# Designing an antibody Fv against ribosomal protein uL29

The target is uL29, a protein of the large ribosomal subunit, from Alphaproteobacteria.

Target sequence: MKVEELKDKNIEQLESSFKELKKEAFNLRFQKANGQLENTSRVKIVRRSVARVMTLIKQKSEKVVER

The site is mostly helical, combining a hydrophobic patch with several lysines and arginines. The binder is an antibody Fv, with its heavy and light chains each numbered sequentially.

Starting design: VH: QVQLVQSGAEVKKPGASVKVSCKASGYNFLDYAMQWVRQAPGQGLEWMGEIYPYFNYKEYTENFKDRVTMTRDTSTSTVYMELSSLRSEDTAVYYCARAPATDSDDLFSGVWGQGTLVTVSS VL: DIQMTQSPSSLSASVGDRVTITCGASENIDDDLNWYQQKPGKAPKLLIYGADNLEDGVPSRFSGSGSGTDFTLTISSLQPEDFATYYCQNNLYTPYTFGQGTKVEIK

Here is the predicted structure of the unmutated complex.
Amino acid sequence: MKVEELKDKNIEQLESSFKELKKEAFNLRFQKANGQLENTSRVKIVRRSVARVMTLIKQKSEKVVER
Amino acid sequence: QVQLVQSGAEVKKPGASVKVSCKASGYNFLDYAMQWVRQAPGQGLEWMGEIYPYFNYKEYTENFKDRVTMTRDTSTSTVYMELSSLRSEDTAVYYCARAPATDSDDLFSGVWGQGTLVTVSS
Amino acid sequence: DIQMTQSPSSLSASVGDRVTITCGASENIDDDLNWYQQKPGKAPKLLIYGADNLEDGVPSRFSGSGSGTDFTLTISSLQPEDFATYYCQNNLYTPYTFGQGTKVEIK
């Protein structure tokens, strides 16, 4: 999942994205343990995407409170 | 200022459980994961797992998954770590730590609680 | 799990010495490695994140380098307050394992 695609999501969609990212992180750890991991940079992207999701939820939540 | 304040020291018998609290202040604790790390006397650091308070999502290491439960209370900005079926080798200082940021904009990276000594003895 | 191996386990040094501590990862962790300092009775303190980024408020005599599996923490001129135990930590893959520690003692 690309970082640019995350910024247009609403909070519910971002919460779903978190779940998908954690599922992907688990699959990457499994692939690594089996010697099948071909794209090691994807692990870093997934971790950073989780952080980005949390930041975006914060920003969108703060925008709602400003009302 | 960002602060993590943990509950006081505990003495437990083998087979008991312990629940250590970690209260966050000075930031929105929903914005970061909280990690738990322990250190047995004279030993190194052992990462136990983490909780994402916003999602109530937990991840534990294989060594602890059957005995540890992490929870949070959003109204008090507090996370908890409960370790069950205690043994003497669980005697350690238990730390909560806010997860490091992914980039340089996060001035709160590396914030640790003061530690909670849990002593397991008969 | 990724094994983190520090070398040496301990060292004795004098104020003013250049100190080098190494950390080896059992697998490639890119540059996702942290260094911590811990003094007796205190929580660990983050020094370096992402292998070579100095945490705010940490003196510039501390520096980090490396990527992949081989990492180094350097203290360019050891000060009295630097006598402590130093830990590296894998920050790429869970569990985020620590090295066994390197104790820096006064000679």

At the start, aromatic residues of heavy CDR-H2 cover target F18, V50, M54 and I57, while acidic residues of light CDR-L1 pair with target K32, K44 and R47. All structures and effects on binding here are computed, not measured. Each trial edits the best design so far, called the template.

## Trial 1

Heavy Y54T shortens a tyrosine that hydrogen-bonds to target E15 and lies against E15 and I57. Light L92I reshapes a leucine touching target V43 and K44. How does the pair fare?

Result: It comes out far behind in the prediction, and the template stays. The binder cannot be placed reliably on the target, so there are no new contacts to interpret. Losing the tyrosine is a plausible cause, but either edit could be responsible.

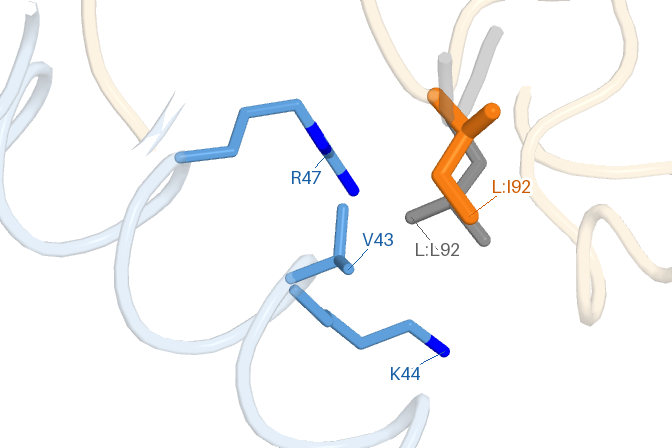
Light L92I beside target V43, K44 and R47, with the old side chain in gray, the new one in orange and target residues in blue. These views use one predicted model apiece and draw its polar contacts as dashes; the discussion ignores those that don't recur across predictions.

## Trial 2

Heavy A101P and D106E alter CDR-H3 residues that have no consistent contact with the target. What is their effect?

Result: Together they are predicted to stabilize the complex, and both enter the template. Heavy P101 only grazes target A51 and T55, and heavy E106 brushes R47 and A51. Such faint contacts hardly explain the gain. Proline may stiffen the loop, but neither edit is tested alone.

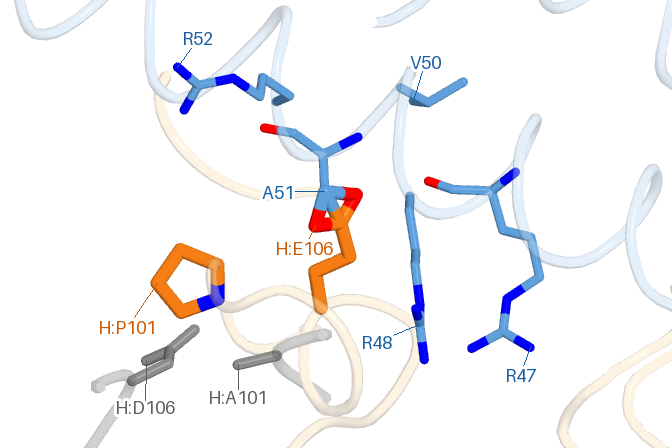
Heavy A101P and D106E near target R47, R48 and A51, with the old binder overlaid on the new pose.

## Trial 3

Heavy Y52 rests against target F18, K22, V50 and M54, and hydrogen-bonds to K22. What happens with heavy Y52L?

Result: The edit is predicted to destabilize the complex greatly and is dropped. Leucine reaches only target F18 and M54. The position seems to need tyrosine's broad ring to span the patch, its hydroxyl to engage the lysine, or both.

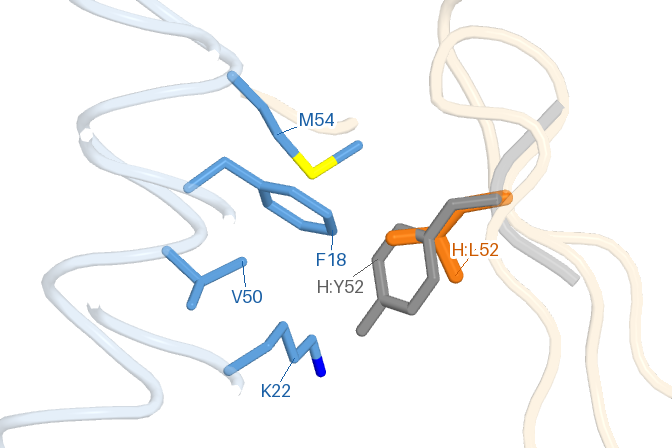
Heavy Y52L among target F18, K22, V50 and M54.

## Trial 4

Heavy Y57A removes a ring lying on target F18 and K22, while light D32P replaces an aspartate salt-bridged to target K44 and R47. Where does this design land?

Result: It falls far behind in the prediction, and neither edit is kept. Alanine touches only target F18, and proline touches K44 without any salt bridge. Heavy Y52 also loses its hold on target K22. The lost charge pairing, proline's backbone constraint and the loosening around K22 could all contribute.

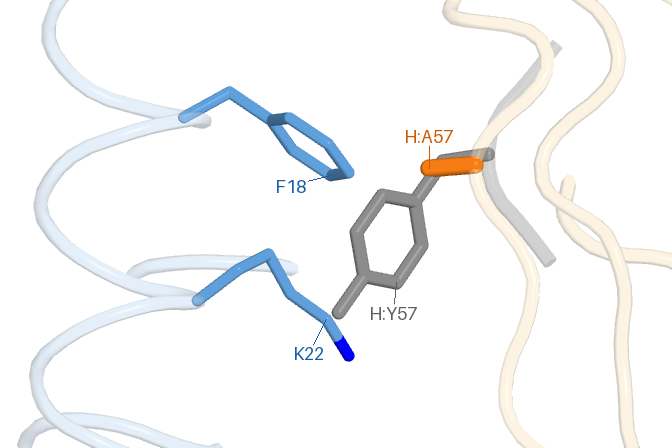
Heavy Y57A beside target F18 and K22.

## Trial 5

Heavy S104, in CDR-H3, makes no lasting target contact. What does the bulkier, hydrophobic S104I do?

Result: The prediction is about level, so the template keeps serine. Isoleucine also finds no regular partner, which probably explains the indifference. Neighboring heavy D103 gains contact with target R48, without evident benefit.

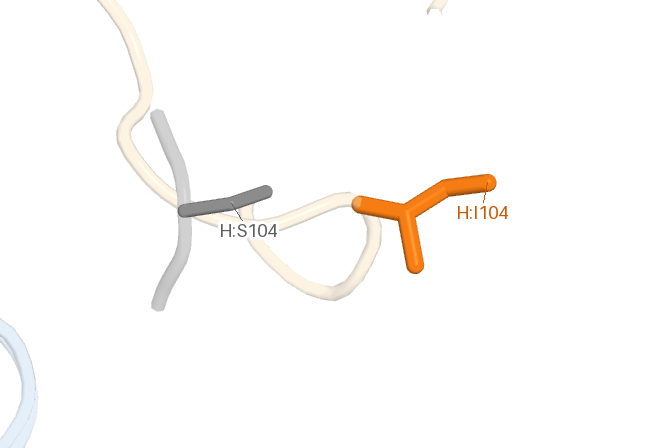
Heavy S104I, with the old binder overlaid on the new pose and no target residue near enough to draw.

## Trial 6

Heavy D31, in CDR-H1, lies against target K58 and forms a salt bridge with it. How does D31Y, trading charge for a ring, compare?

Result: It comes out ahead in the prediction and joins the template. Tyrosine spreads across target I57, K58 and S61, and heavy Y32 now touches K58 too. Lysine has a long hydrocarbon stem, and wider packing around it apparently outweighs an ion pair at its tip.

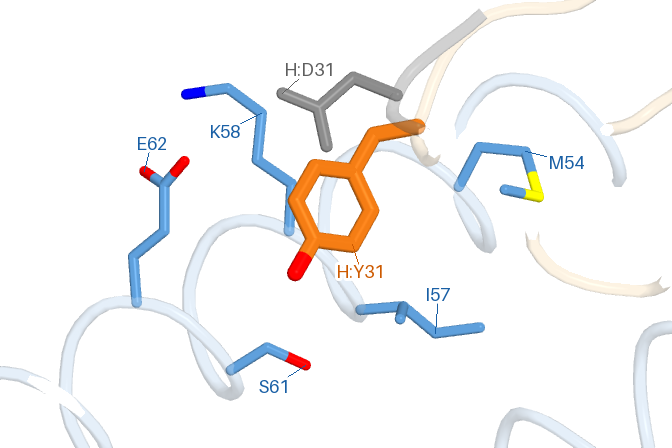
Heavy D31Y beside target I57, K58 and S61.

## Trial 7

Light D30E lengthens an acid paired with target K44. Light Y93H changes a CDR-L3 ring resting on target K32 and V43. What follows?

Result: Predicted stability is about unchanged, and the template stands. Histidine touches target R29 and V43 and hydrogen-bonds to K32, against which light E27 now also packs. Light E30 touches target K44, but neither it nor light D32 bridges to that lysine. Gains and losses may cancel.

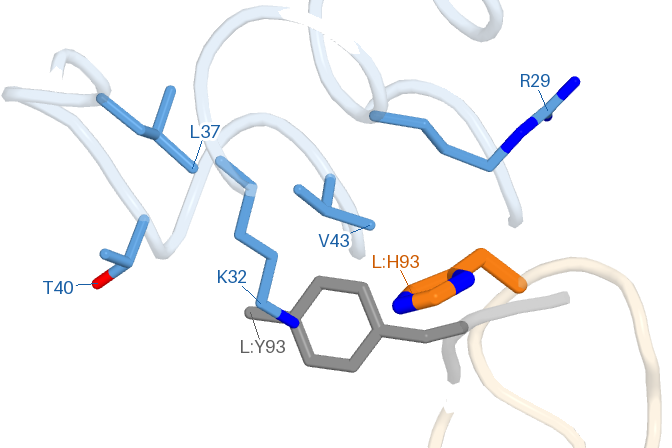
Light Y93H near target R29, K32 and V43.

## Trial 8

Light Y93M puts a flexible side chain in place of the same ring on target K32 and V43. How does it fare alone?

Result: It roughly ties with the template in the prediction and is not adopted. Methionine keeps those contacts and adds target R29, while light I2 and E27 settle against K32. An aromatic ring appears unnecessary here.

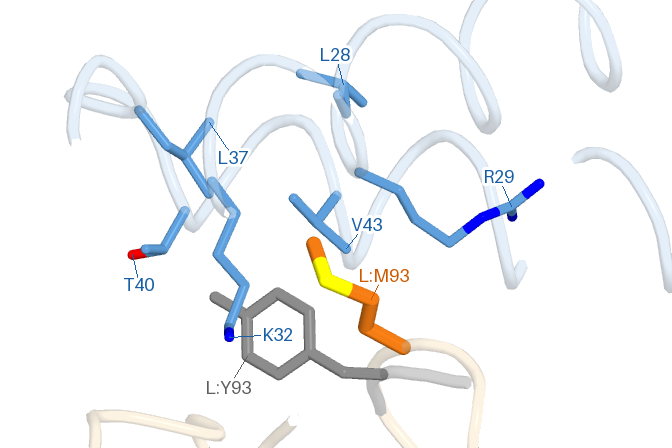
Light Y93M near target R29, K32 and V43.

## Trial 9

Heavy Y57 leans on target F18 and K22. What comes of introducing an acid with Y57D?

Result: The prediction hardly moves, and tyrosine stays. Aspartate touches both residues and forms a salt bridge to target K22. However, heavy E59 loses its own bridge to K22, heavy Y52 stops packing there, and heavy Y31 leaves target S61. The new ion pair may simply replace an existing one.

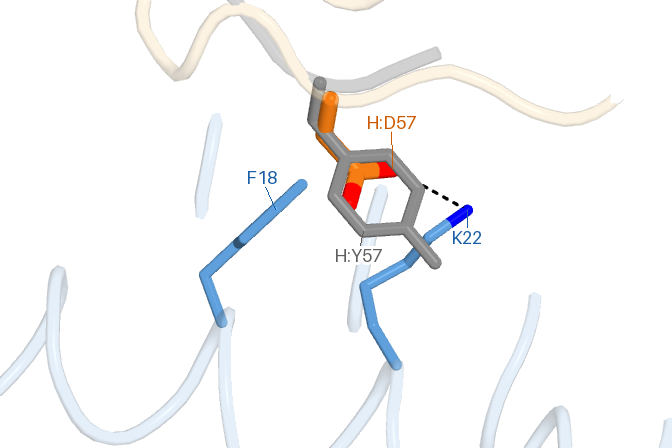
Heavy Y57D beside target F18 and K22.

## Trial 10

Heavy Y32H shrinks a ring touching target K58, and light D32N neutralizes the acid paired with target K44 and R47. What is the combined effect?

Result: The pair is predicted to destabilize the complex and is discarded. Histidine has no persistent contact, asparagine only skims target K44, and light D30 loses its bridge to that lysine. Weaker charge pairing and lost packing are both plausible causes.

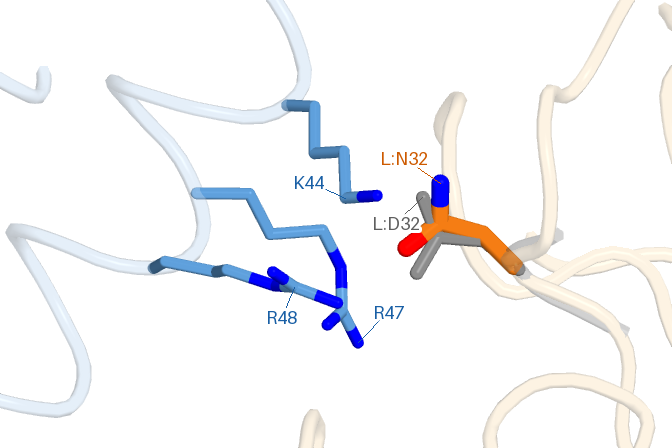
Light D32N near target K44, R47 and R48.

## Trial 11

Heavy Y54L replaces a tyrosine that hydrogen-bonds to target E15 and contacts E15, M54 and I57. Light Y93L replaces the ring on target K32 and V43. How do the leucines compare?

Result: They come out far behind in the prediction, leaving the template unchanged. Heavy L54 retains only target I57, whereas light L93 keeps its contacts and adds R29. Among other shifts, heavy Y31 gains a hydrogen bond to target S61 and light D32 loses its bridge to K44. Since light 93 tolerates methionine, heavy Y54L is the likelier cause, though it is not isolated.

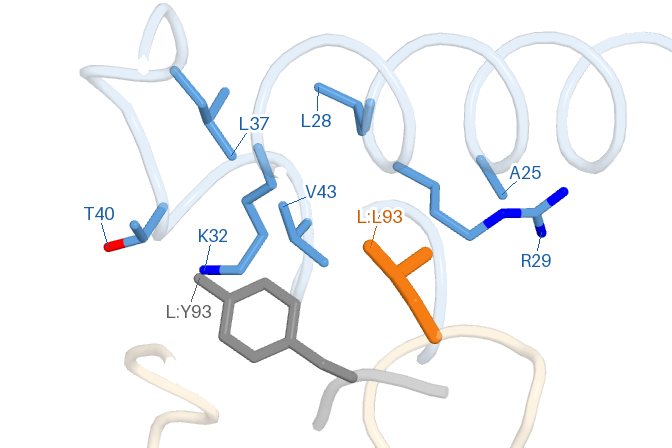
Light Y93L near target R29, K32 and V43.

## Trial 12

Light D32E keeps the charge but extends the acid that bridges target K44 and R47. What does the extra length do?

Result: The design comes out about even in the prediction, so aspartate remains. Glutamate touches target K44 and pairs with R47 and R48, while heavy D105 gains a bridge to target R52. This basic cluster seems to offer an acid interchangeable partners.

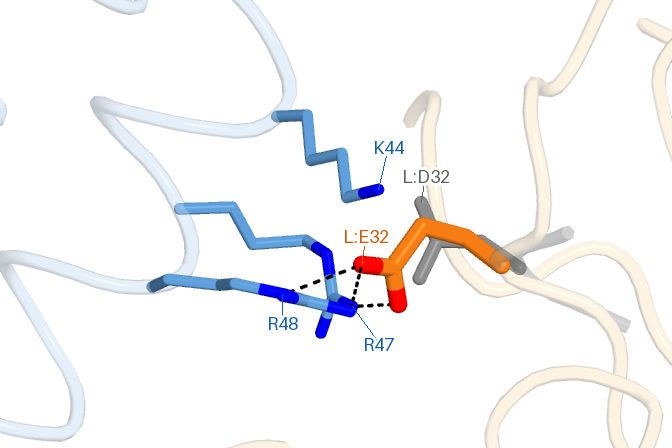
Light D32E near target K44, R47 and R48.

## Trial 13

Heavy F55Y adds a hydroxyl to a ring nestled against target E15, F18, M54 and I57. Light Y93L again replaces the ring on target K32 and V43. What is the outcome?

Result: The edits are predicted to destabilize the complex greatly, and neither is kept. Heavy Y55 touches the same residues as before, and light L93 adds target R29, so their contacts do not explain the drop. Elsewhere, heavy Y32 leaves target K58, light D32 loses its bridge to K44, and light Y96 stops packing against R47. The hydroxyl may be costly to bury, but light Y93L cannot be excluded.

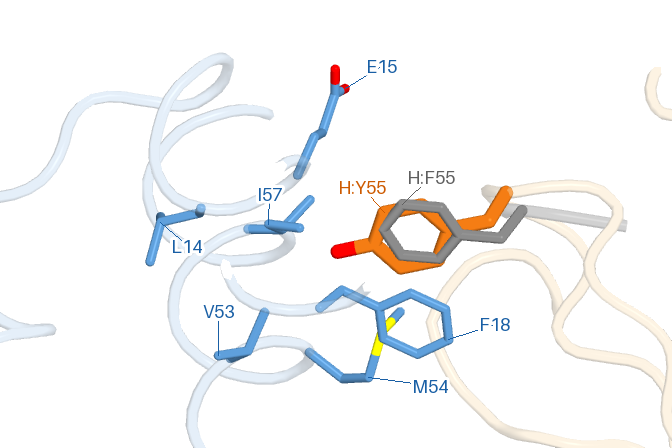
Heavy F55Y among target E15, F18, M54 and I57.

## Trial 14

Light Y93Q offers a polar amide where tyrosine meets target K32 and V43. How does the prediction respond?

Result: It stays about level, and the template holds. Glutamine touches target R29 and V43 and hydrogen-bonds to K32. Other contacts shuffle, including lost bridges from heavy E59 to target K22 and from light D32 to target R47. Light 93 appears to accept varied chemistry, perhaps because its neighbors offer both hydrocarbon and polar groups.

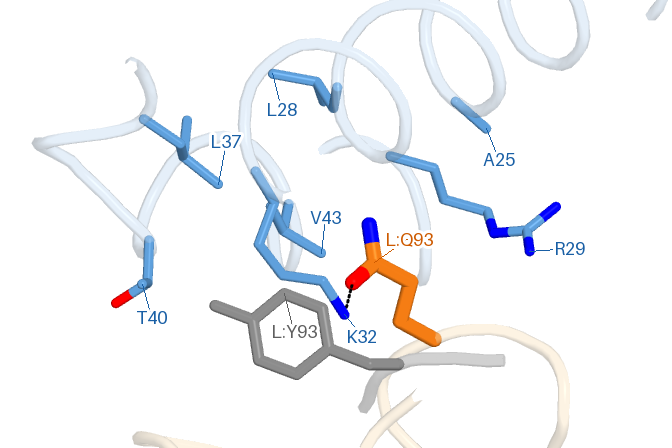
Light Y93Q near target R29, K32 and V43.

## Trial 15

Heavy Y31 covers target I57, K58 and S61. What happens when Y31E installs an acid longer than the original aspartate?

Result: The design drops far behind in the prediction, and tyrosine is retained. Glutamate touches target T55 and forms a salt bridge with K58 but gives up I57 and S61. Heavy Y32 also leaves K58, and light D32 loses its bridges to target K44 and R47. As in trial 6, broad packing seems to serve this position better than charge.

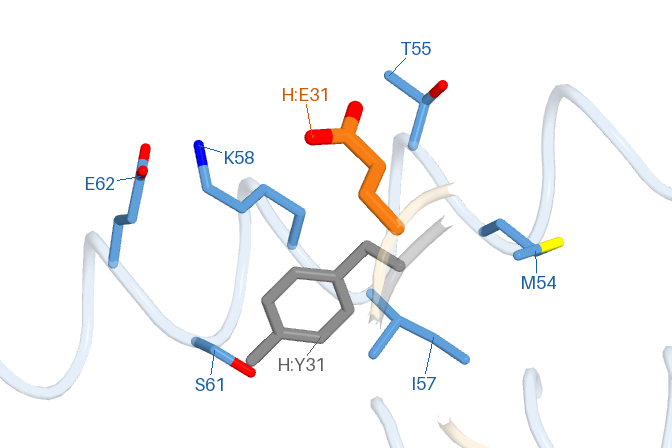
Heavy Y31E near target T55, I57, K58 and S61.

## Trial 16

Light D31 forms a salt bridge with target K44. What does neutralizing it with D31N do?

Result: Predicted stability is much the same, and the edit is not carried forward. Asparagine hydrogen-bonds to target K44, while light D32 loses its bridge to R47. With other acids still around K44, this charge is probably dispensable.

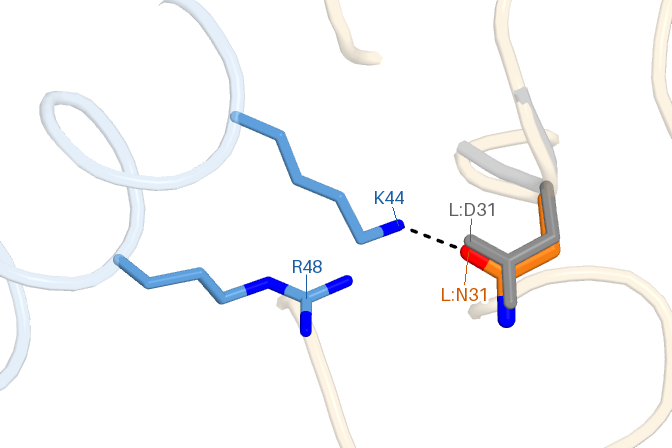
Light D31N near target K44 and R48.

## What this target wants from a binder

The best design carries heavy D31Y, A101P and D106E. It comes out far ahead of the start in the prediction, with a confidently modelled interface.

Final design: VH: QVQLVQSGAEVKKPGASVKVSCKASGYNFLYYAMQWVRQAPGQGLEWMGEIYPYFNYKEYTENFKDRVTMTRDTSTSTVYMELSSLRSEDTAVYYCARAPPTDSDELFSGVWGQGTLVTVSS VL: DIQMTQSPSSLSASVGDRVTITCGASENIDDDLNWYQQKPGKAPKLLIYGADNLEDGVPSRFSGSGSGTDFTLTISSLQPEDFATYYCQNNLYTPYTFGQGTKVEIK

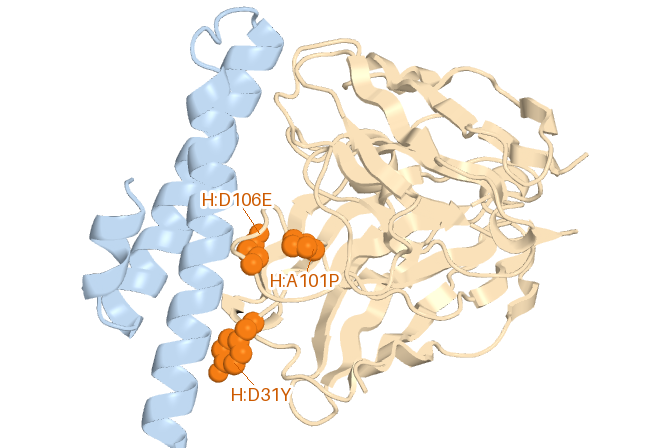
The whole final complex, with the target in pale blue, the binder in pale orange and side chains that differ from the start as orange spheres.

The predictions favor aromatic heavy-chain residues over the target's hydrophobic patch. Heavy Y52 has direct support, spanning target F18, V50 and M54 while hydrogen-bonding to K22. So does heavy Y31, which outperforms either acid beside target I57 and K58. Heavy Y54 and F55 also look worth preserving, and heavy P101 with E106 is favored, although that evidence comes from paired edits.

On the light chain, the predictions favor acids facing target K44 and R47, with either aspartate or glutamate at position 32. There is more freedom elsewhere: light 31 accepts asparagine, light 93 accepts methionine or glutamine, and heavy 57 accepts aspartate, all without clear gain.

They argue against leucine at heavy 52 and acids at heavy 31. Less certainly, they disfavor smaller side chains at heavy 54, a hydroxyl on heavy 55 and removing the charge at light 32.